The surface this binder covers is a ridge of one short helix, the loops on either side of it, an edge strand and a second helix. It is strongly charged: lysines and arginines line one part, a cluster of aspartates marks another, and small greasy patches lie between them. The target is a bacterial protein with an Activator of Hsp90 ATPase homologue 1/2-like C-terminal domain, and the binder is a 66-residue minibinder that lays two helices across the ridge. Every structure and every binding outcome here is computed; none has been measured.

Target sequence: MTAASDKHGDKYGQIVGPTEVRFQRLLPGPVEMVWAFLTDSRKRGEWLASGPMDLKPGGKARLSFKHADLSPNKAPAPEKYRNLDAKGHESDHEIIQVEPPRLLAMTWPRNSEVTFELTPQGDHVLLTVTHRRLASRDDMIDVSGGWHSHLDILVERANGRVPPAFWTVFGDLEEEYDRRYPKG

Starting binder, the first parent sequence: MEEREEGLSPEERRELYLRELYEDQKRYARRHGRDEDYLRRRLFSFLSYSGGFSEEEIEEYLRRRR

Co-folded model of the target and the binder:
């Protein structure tokens, strides 16, 4: 266990281009197990969103988000997200590229794109998530709070542990990313 | 709120949801001393990425509120 990898270090998203942020997390292998967390509706629903996904270029995906369902541990949503948490939401996506078990890229709302990449590293897998074509710094902050929280939950699920509540992880992450990301 | 949602068309239900999300953000902004320009910027980002609304839907909603 790398307790030396503090939660303020390499687990945080980084701006890697004018319109892009990137997150990296090390997960237990094999790569096919991690691939299932991206592509299987039930396993993806344990950390991100359930829903059908037609895994071919041009294929459609519909993701259903319900943050309260990601953990048996419960925490109240912040006031500003109360109705979002209560009702959840669905969004439509299109598969851009898929190269099992290594790469999945798909469209995301607001004309943005997300790429998931899996790089085997011994008995572990490095997951890289890149969200690009983000329209503003505010957009980068907004998606980063979510990705950080979802990815913390994924790490627990992939290691066979019970994850914390989404809103417990989320805490003050938007404020943290506002401090971390350059203003200018 | 459940009673207001009964009998609504899908479009009316979607607008009600958009309004509910907007009001959550507005209350937060007011409590933390954020102005209307800040609220507007955050609203487009939030409603798009977390609410699943298109930019056109958000723009139309905000236009009708002016």
């Amino acid at each position: 266990m790398t307790a030396a990898s503090d939660k303020h270090g390499d687990k945080y998203g980084q701006i890697v281009g004018p319109t892009e942020v990137r997150f990296q997390r090390l997960l237990p292998g094999p790569v096919e197990m991690v691939w299932a967390f991206l592509t299987d509706s039930r396993k993806r629903g344990e950390w991100l969103a359930s829903g059908p996904m037609d895994l071919k270029p041009g294929g459609k995906a519909r993701l259903s988000f319900k943050h309260a369902d990601l953990s048996p541990n419960k925490a109240p949503a912040p006031e500003k997200y109360r109705n979002l948490d209560a009702k959840g939401h669905e969004s439509d996506h299109e598969i851009i590229q898929v190269e099992p078990p290594r790469l999945l890229a798909m469209t995301w709302p607001r004309n943005s794109e997300v790429t998931f990449e899996l790089t085997p590293q011994g008995d572990h897998v490095l997951l890289t998530v890149t969200h690009r074509r983000l329209a503003s710094r505010d957009d980068m902050i907004d998606v980063s709070g979510g990705w950080h929280s979802h990815l913390d939950i994924l790490v627990e699920r992939a290691n066979g542990r019970v994850p914390p509540a989404f809103w417990t992880v989320f805490g003050d992450l938007e404020e943290e990313y506002d401090r971390r990301y350059p203003k200018g | 709120m459940e009673e207001r949602e009964e009998g609504l068309s899908p479009e009316e239900r979607r607008e009600l949801y958009l309004r509910e999300l907007y009001e959550d953000q507005k209350r937060y902004a007011r409590r933390h001393g954020r102005d209307e320009d800040y609220l507007r910027r955050r609203l487009f980002s939030f409603l798009s990425y977390s609410g699943g609304f298109s930019e056109e839907e958000i723009e139309e909603y905000l236009r009708r509120r002016r």

Each mutant below is compared with the parent sequence of that moment. Try to guess each outcome before reading on.

What happens when helix 2 of the binder takes the double swap R42P/F44D?

Result: The mutant is less likely to bind, by the model, and the parent sequence stays. In the parent, R42 forms salt bridges with the target's D142 and E174, while F44 only grazes R110. The model finds no reliable placement for the mutant, so its new contacts cannot be read. Proline has no charge to offer those acids, which may be part of the cost.

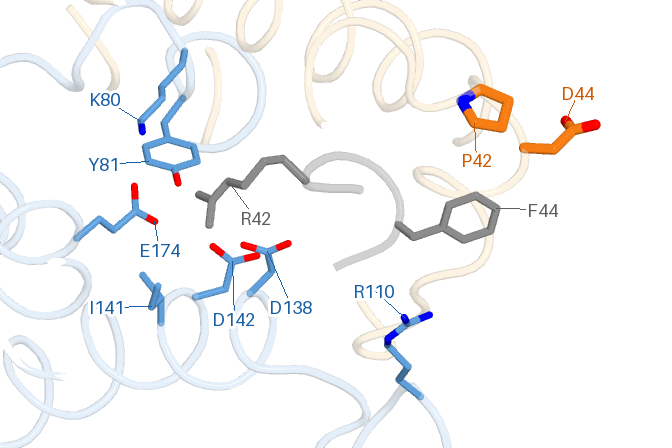
Close-up of R42P/F44D laid onto the parent's pose, with the old side chains gray, the new ones orange, and target residues including K80, D138, D142 and E174 blue. Only one of the repeated predictions is pictured each time, with dashes for its possible hydrogen bonds; the text follows the consensus of the predictions, so the two can differ.

Two tyrosines, one on each binder helix, become glutamates in Y28E/Y49E. Does the surface accept them?

Result: This mutant is predicted to bind much more weakly, so the parent sequence is kept. Y28 packs on the target's K80. Y49 packs on R110, H131, L134, D139 and V143, and hydrogen-bonds to D139. The mutant gets no trustworthy pose. Glutamate at 49 would bring negative charge to D139, a plausible source of trouble, though the two swaps are not separated.

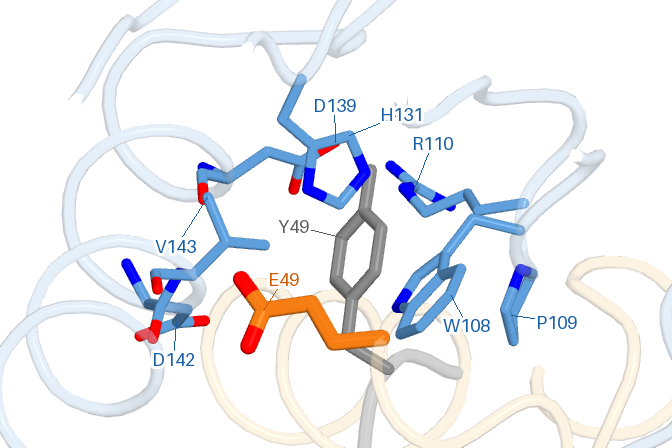
Close-up of Y49E laid onto the parent's pose, with target residues including R110, D139 and V143.

R42K/S50P keeps a positive charge at position 42 and puts a proline further along helix 2. How does it compare?

Result: It is less likely to bind, by the model, and is not carried forward. R42 has its salt bridges to D142 and E174; S50 packs on L84 and makes a hydrogen bond from its own backbone to the target's H89. No dependable pose emerges for the mutant. Since proline lacks the backbone hydrogen that other residues have, S50P may be disruptive, but the pair cannot be untangled.

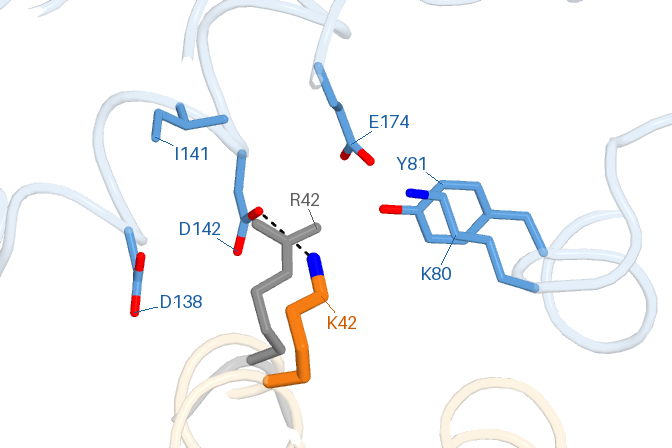
Close-up of R42K, with target residues including K80, D138, D142 and E174.

What if Q25 on helix 1 is shortened and R42 on helix 2 becomes aromatic, as in Q25N/R42F?

Result: The model expects far weaker binding, and the parent sequence remains. Q25 hydrogen-bonds to the backbone of the target's K80, and R42 pairs with D142 and E174. The mutant's own contacts are too uncertain to describe. Phenylalanine cannot replace arginine's charge beside acids, which probably contributes.

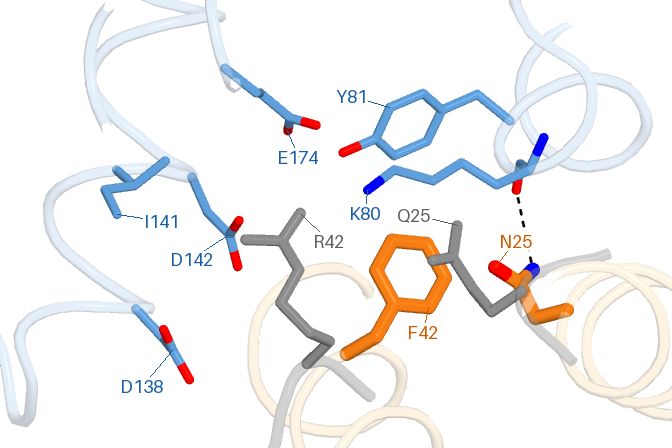
Close-up of Q25N/R42F, with target residues including K80, Y81, D142 and E174.

D24N, on helix 1, is nearly the same size as the original but has no charge. Is that close enough?

Result: No; the mutant is much less likely to bind, by the model, and D24 stays. This aspartate packs on the target's K80 and N83 and hydrogen-bonds to N83, both to its side chain and to its backbone. The mutant has no settled pose. Losing a negative charge next to K80 is one likely reason.

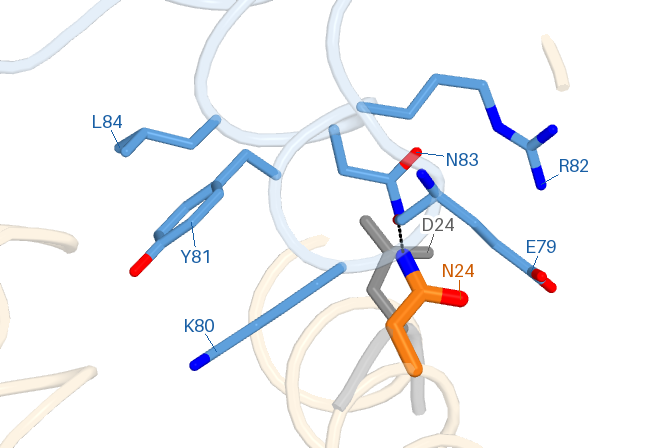
Close-up of D24N, with target residues including K80, N83 and L84.

E20A/L21I trims one helix 1 side chain and reshapes its neighbor. What follows?

Result: The mutant is predicted to bind more weakly, and the parent sequence holds. E20 packs on N83 and forms a salt bridge with the target's K87; L21 packs on N83 and L84. What replaces these contacts is unclear, as the pose is unreliable. Alanine cannot pair with K87, which may account for some of the drop.

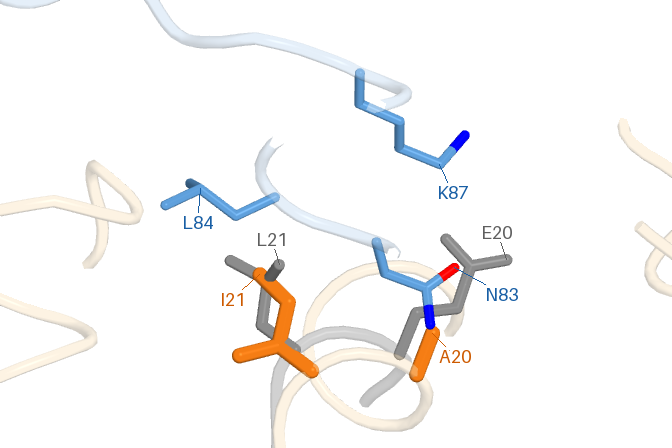
Close-up of E20A/L21I, with target residues N83, L84 and K87.

Q25W puts a large aromatic ring on helix 1, facing a loop of the target. Does it help or hurt?

Result: The mutant is more likely to bind, by the model, and it becomes the new parent sequence. Q25 only hydrogen-bonds to the backbone of K80. W25 keeps that bond and also packs on the target's K80 and Y81. The added aromatic surface against Y81 is a reasonable explanation. Elsewhere, R42 now packs on D138, while S50 loses its packing on L84.

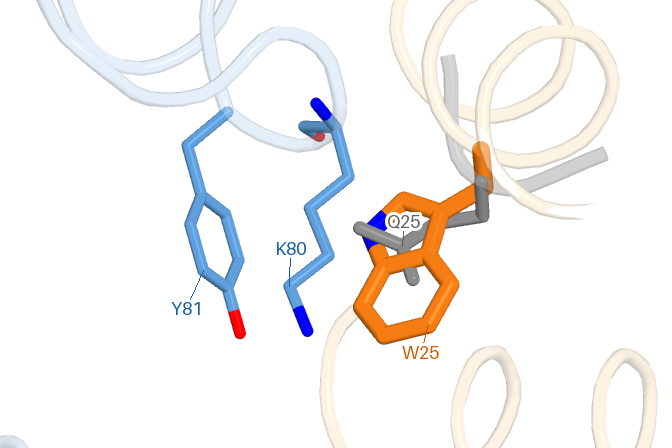
Close-up of Q25W, with target residues K80 and Y81.

With W25 in place, S50H enlarges a small residue on helix 2. What is its effect?

Result: Binding is predicted to be weaker, so S50 is retained. Both residues make the backbone hydrogen bond to the target's H89, and H50 even packs on L84. R27 also moves away from the like-charged R82. These contacts do not explain the loss.

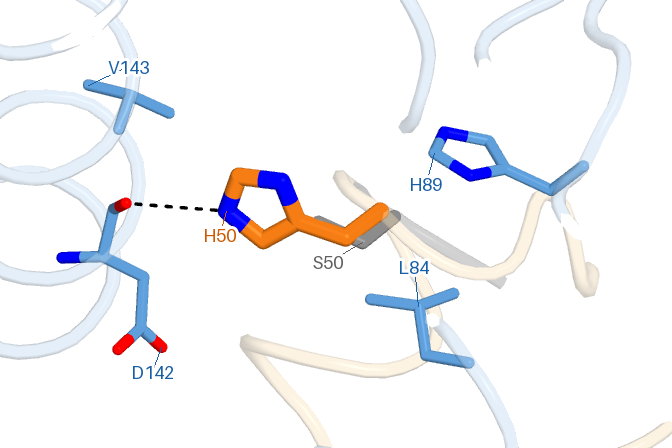
Close-up of S50H, with target residues L84, H89, D142 and V143.

S45 on helix 2 faces the target's aspartates. Would the positive charge of S45K suit them?

Result: The mutant is far less likely to bind, by the model, and the parent sequence is unchanged. S45 hydrogen-bonds to D139 and to the backbone of D138. K45 yields no pose worth reading. Opposite charge alone evidently does not rescue it; lysine may simply be too large for a spot that holds serine.

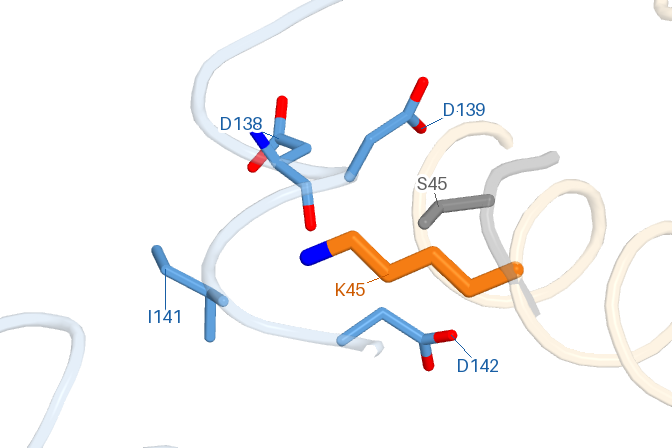
Close-up of S45K laid onto the parent's pose, with target residues D138, D139, I141 and D142.

R41Y trades a charged helix 2 residue for an aromatic one. Is the trade even?

Result: Far from it: the mutant is predicted to bind much more weakly, and R41 stays. R41 packs on the target's D138 and forms a salt bridge with it. The model cannot place the mutant with confidence. Tyrosine carries no positive charge to answer the aspartate, the likeliest reason.

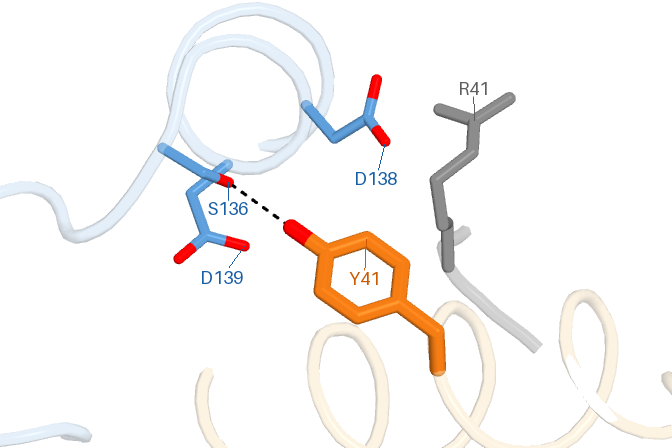
Close-up of R41Y, with target residues S136, D138 and D139.

L21M/S45E pairs a mild helix 1 swap with an acidic one on helix 2. Where does it land?

Result: Much lower; the mutant is far less likely to bind, by the model, and is dropped. L21 packs on N83 and L84, and S45 hydrogen-bonds at D138 and D139. No firm pose replaces them. Glutamate beside aspartates should be repelled, and it is also bulkier than serine, but L21M may share the blame.

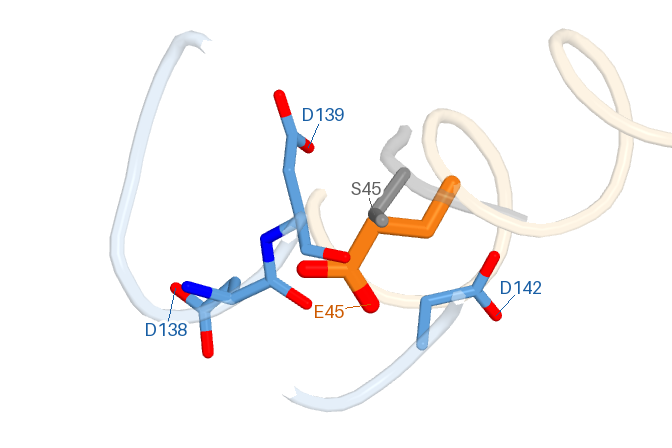
Close-up of S45E laid onto the parent's pose, with target residues D138, D139 and D142.

Can asparagine, polar and uncharged, stand in for S45 when Y17 on helix 1 also becomes arginine, as in Y17R/S45N?

Result: The pair is predicted to bind much more weakly, leaving the parent sequence in place. Y17 packs on the target's K87 and hydrogen-bonds to the backbone of G88; S45 has its bonds at D138 and D139. The mutant's pose is not reliable. Arginine near K87 sets like charges together, a probable handicap.

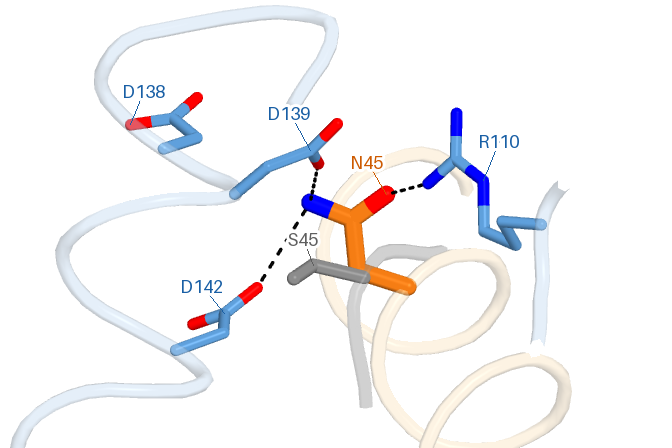
Close-up of S45N, with target residues R110, D138, D139 and D142.

D24L/F44Y makes one helix 1 position greasy and adds a hydroxyl on helix 2. What does the model say?

Result: It rates the mutant far less likely to bind, and neither swap is kept. D24 makes its contacts with K80 and N83, whereas F44 hardly meets the target at R110. The new interface cannot be read. Leucine can neither hydrogen-bond to N83 nor offset the charge of K80, so D24L is the likelier culprit, though this is unproven.

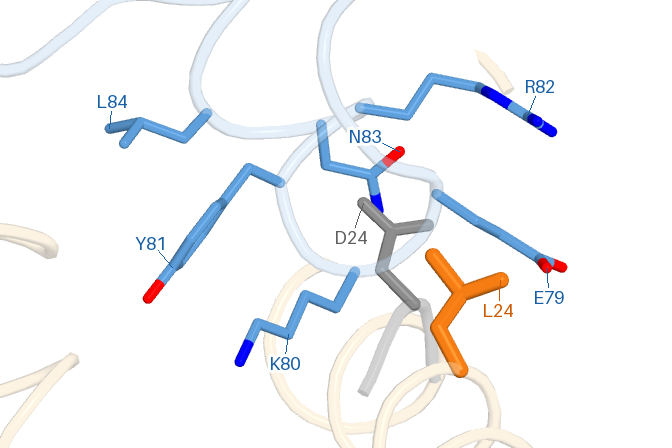
Close-up of D24L, with target residues including K80, N83 and L84.

D24E keeps the acid but lengthens it, here alongside E20Y on the same helix. Does keeping the charge at 24 suffice?

Result: Not in this pair, which is predicted to bind much more weakly; the parent sequence stands. E20 packs on N83, and D24 packs on K80 and N83 with its hydrogen bonds to N83. Without a dependable pose, the new contacts are unknown. The longer acid may fit poorly at 24, but E20Y also removes a charge.

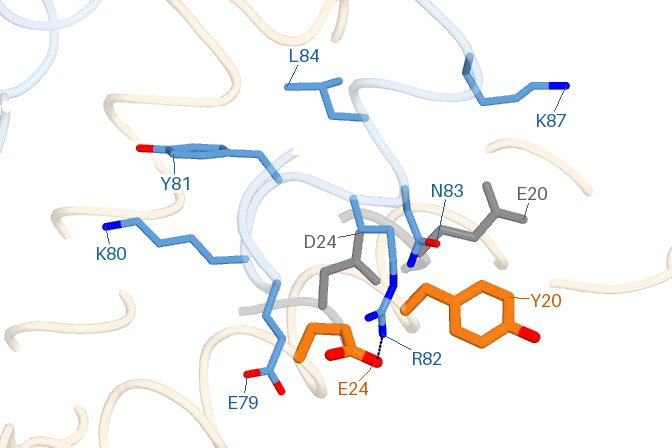
Close-up of E20Y/D24E, with target residues including K80, N83 and K87.

S48D/S50A sets a negative charge near the target's R110 and removes a hydroxyl nearby on helix 2. Is this a gain?

Result: The mutant is much less likely to bind, by the model, and the parent sequence is retained. S48 packs on R110, and D48 adds a salt bridge to it. A50 packs on L84 and H89 but loses S50's backbone hydrogen bond to H89, and Y49 gives up its bond to D139 while packing on W108. Those lost hydrogen bonds may matter, yet the contacts hardly account for so large a drop.

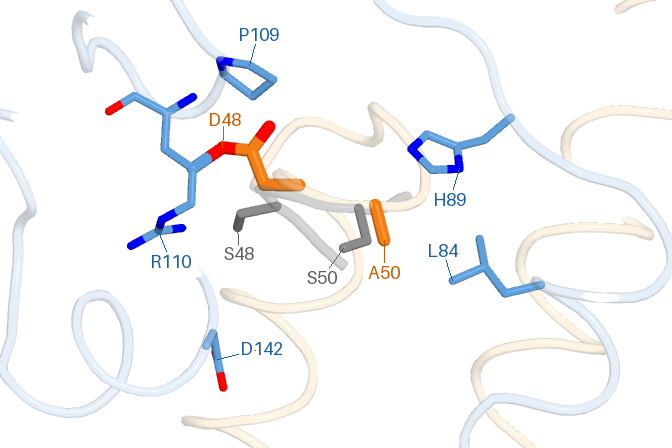
Close-up of S48D/S50A, with target residues including L84, H89 and R110.

Y49I/G52I places two branched, greasy residues at the end of helix 2 and in the loop after it. What comes of them?

Result: The mutant is predicted to bind more tightly, and both swaps enter the new parent sequence. Y49 packs on P109, R110, H131, L134, D139 and V143, and bonds to D139; I49 keeps only R110, D139 and V143. G52 just brushes H89, while I52 packs on L84 and H89. That new greasy contact with L84 may repay what position 49 loses, though the swaps are untested apart. R42 also gains a salt bridge with D138 but loses the one with E174.

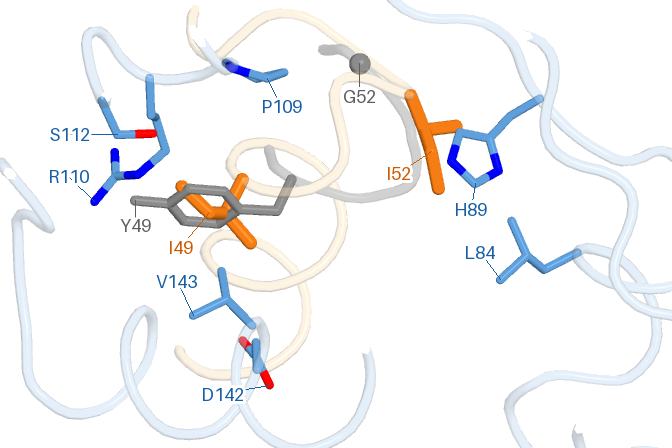
Close-up of Y49I/G52I, with target residues including L84, H89, R110 and V143.

In this newer parent, Y17R/R31Y moves an arginine and a tyrosine to each other's places on helix 1. Does the exchange balance?

Result: It does not; the mutant is far less likely to bind, by the model, and the parent sequence stays. R17 keeps the hydrogen bond to the backbone of G88 but loses Y17's packing on K87. R31 has a salt bridge with the target's E79, and Y31 holds no lasting contact. Lost charge pairing at E79 is a likely factor, perhaps with repulsion near K87.

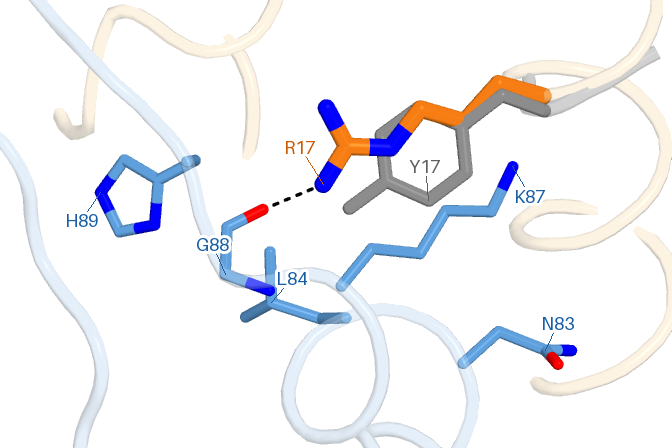
Close-up of Y17R, with target residues including L84, K87 and G88.

E20D/E55Q shortens an acid on helix 1 and neutralizes one on helix 3. How much changes?

Result: Hardly anything: the mutant is about as likely to bind as the parent sequence, by the model, and is not adopted. D20 still packs on N83 but loses E20's salt bridge with K87. Q55 still packs on R110, with a hydrogen bond in place of E55's salt bridge. Keeping much of the packing may soften the loss of these charge pairs.

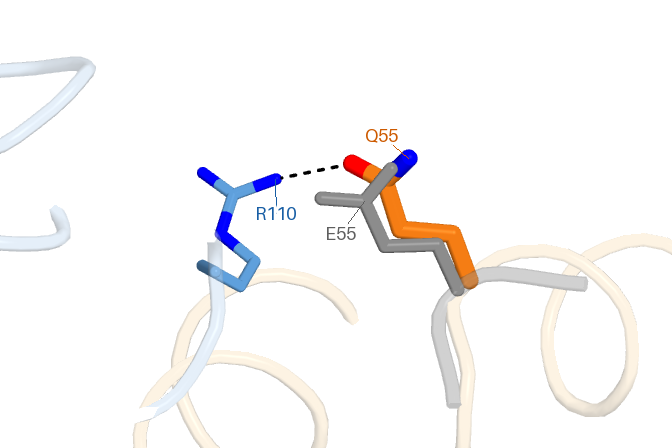
Close-up of E55Q, with target residue R110.

The best design is therefore the parent sequence carrying Q25W, Y49I and G52I, which the model rates far more likely to bind than the starting binder.

Final binder: MEEREEGLSPEERRELYLRELYEDWKRYARRHGRDEDYLRRRLFSFLSISGIFSEEEIEEYLRRRR

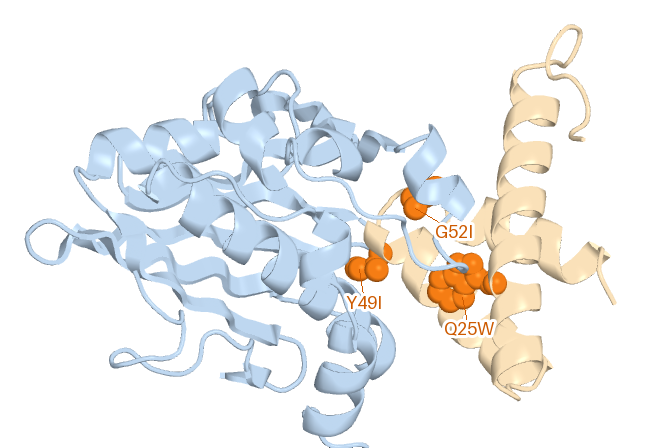
The whole final complex, with the target pale blue, the binder pale orange, and the side chains that differ from the start shown as orange spheres.

What does this target want from a binder? On helix 1, the predictions favor an aromatic at 25, where tryptophan covers K80 and Y81, and a short acid at 24 for K80 and N83. Asparagine fails at 24 on its own; leucine and glutamate fail there only in pairs. Tyrosine at 17 and arginine at 31 look worth keeping, on evidence from paired swaps.

On helix 2, the predictions favor arginine at 41 for D138 and a small polar serine at 45 beside the aspartates. Lysine at 45 fails alone, while glutamate and asparagine fail in company. Arginine at 42 also meets the acids, and every replacement tried there does worse, though always with a second swap. Serine at 50 is best left alone, even where the contacts do not say why.

Greasy isoleucines at 49 and 52 are favored together, against V143 and L84; their separate shares are unknown. Positions 20 and 55 seem more forgiving, since a shorter acid and a neutral amide together cost almost nothing.

What to avoid is acid facing the aspartates, loss of positive charge at 41, and bulk at 45. A new salt bridge is no guarantee either: the one gained at 48 comes in a mutant predicted to bind much more weakly.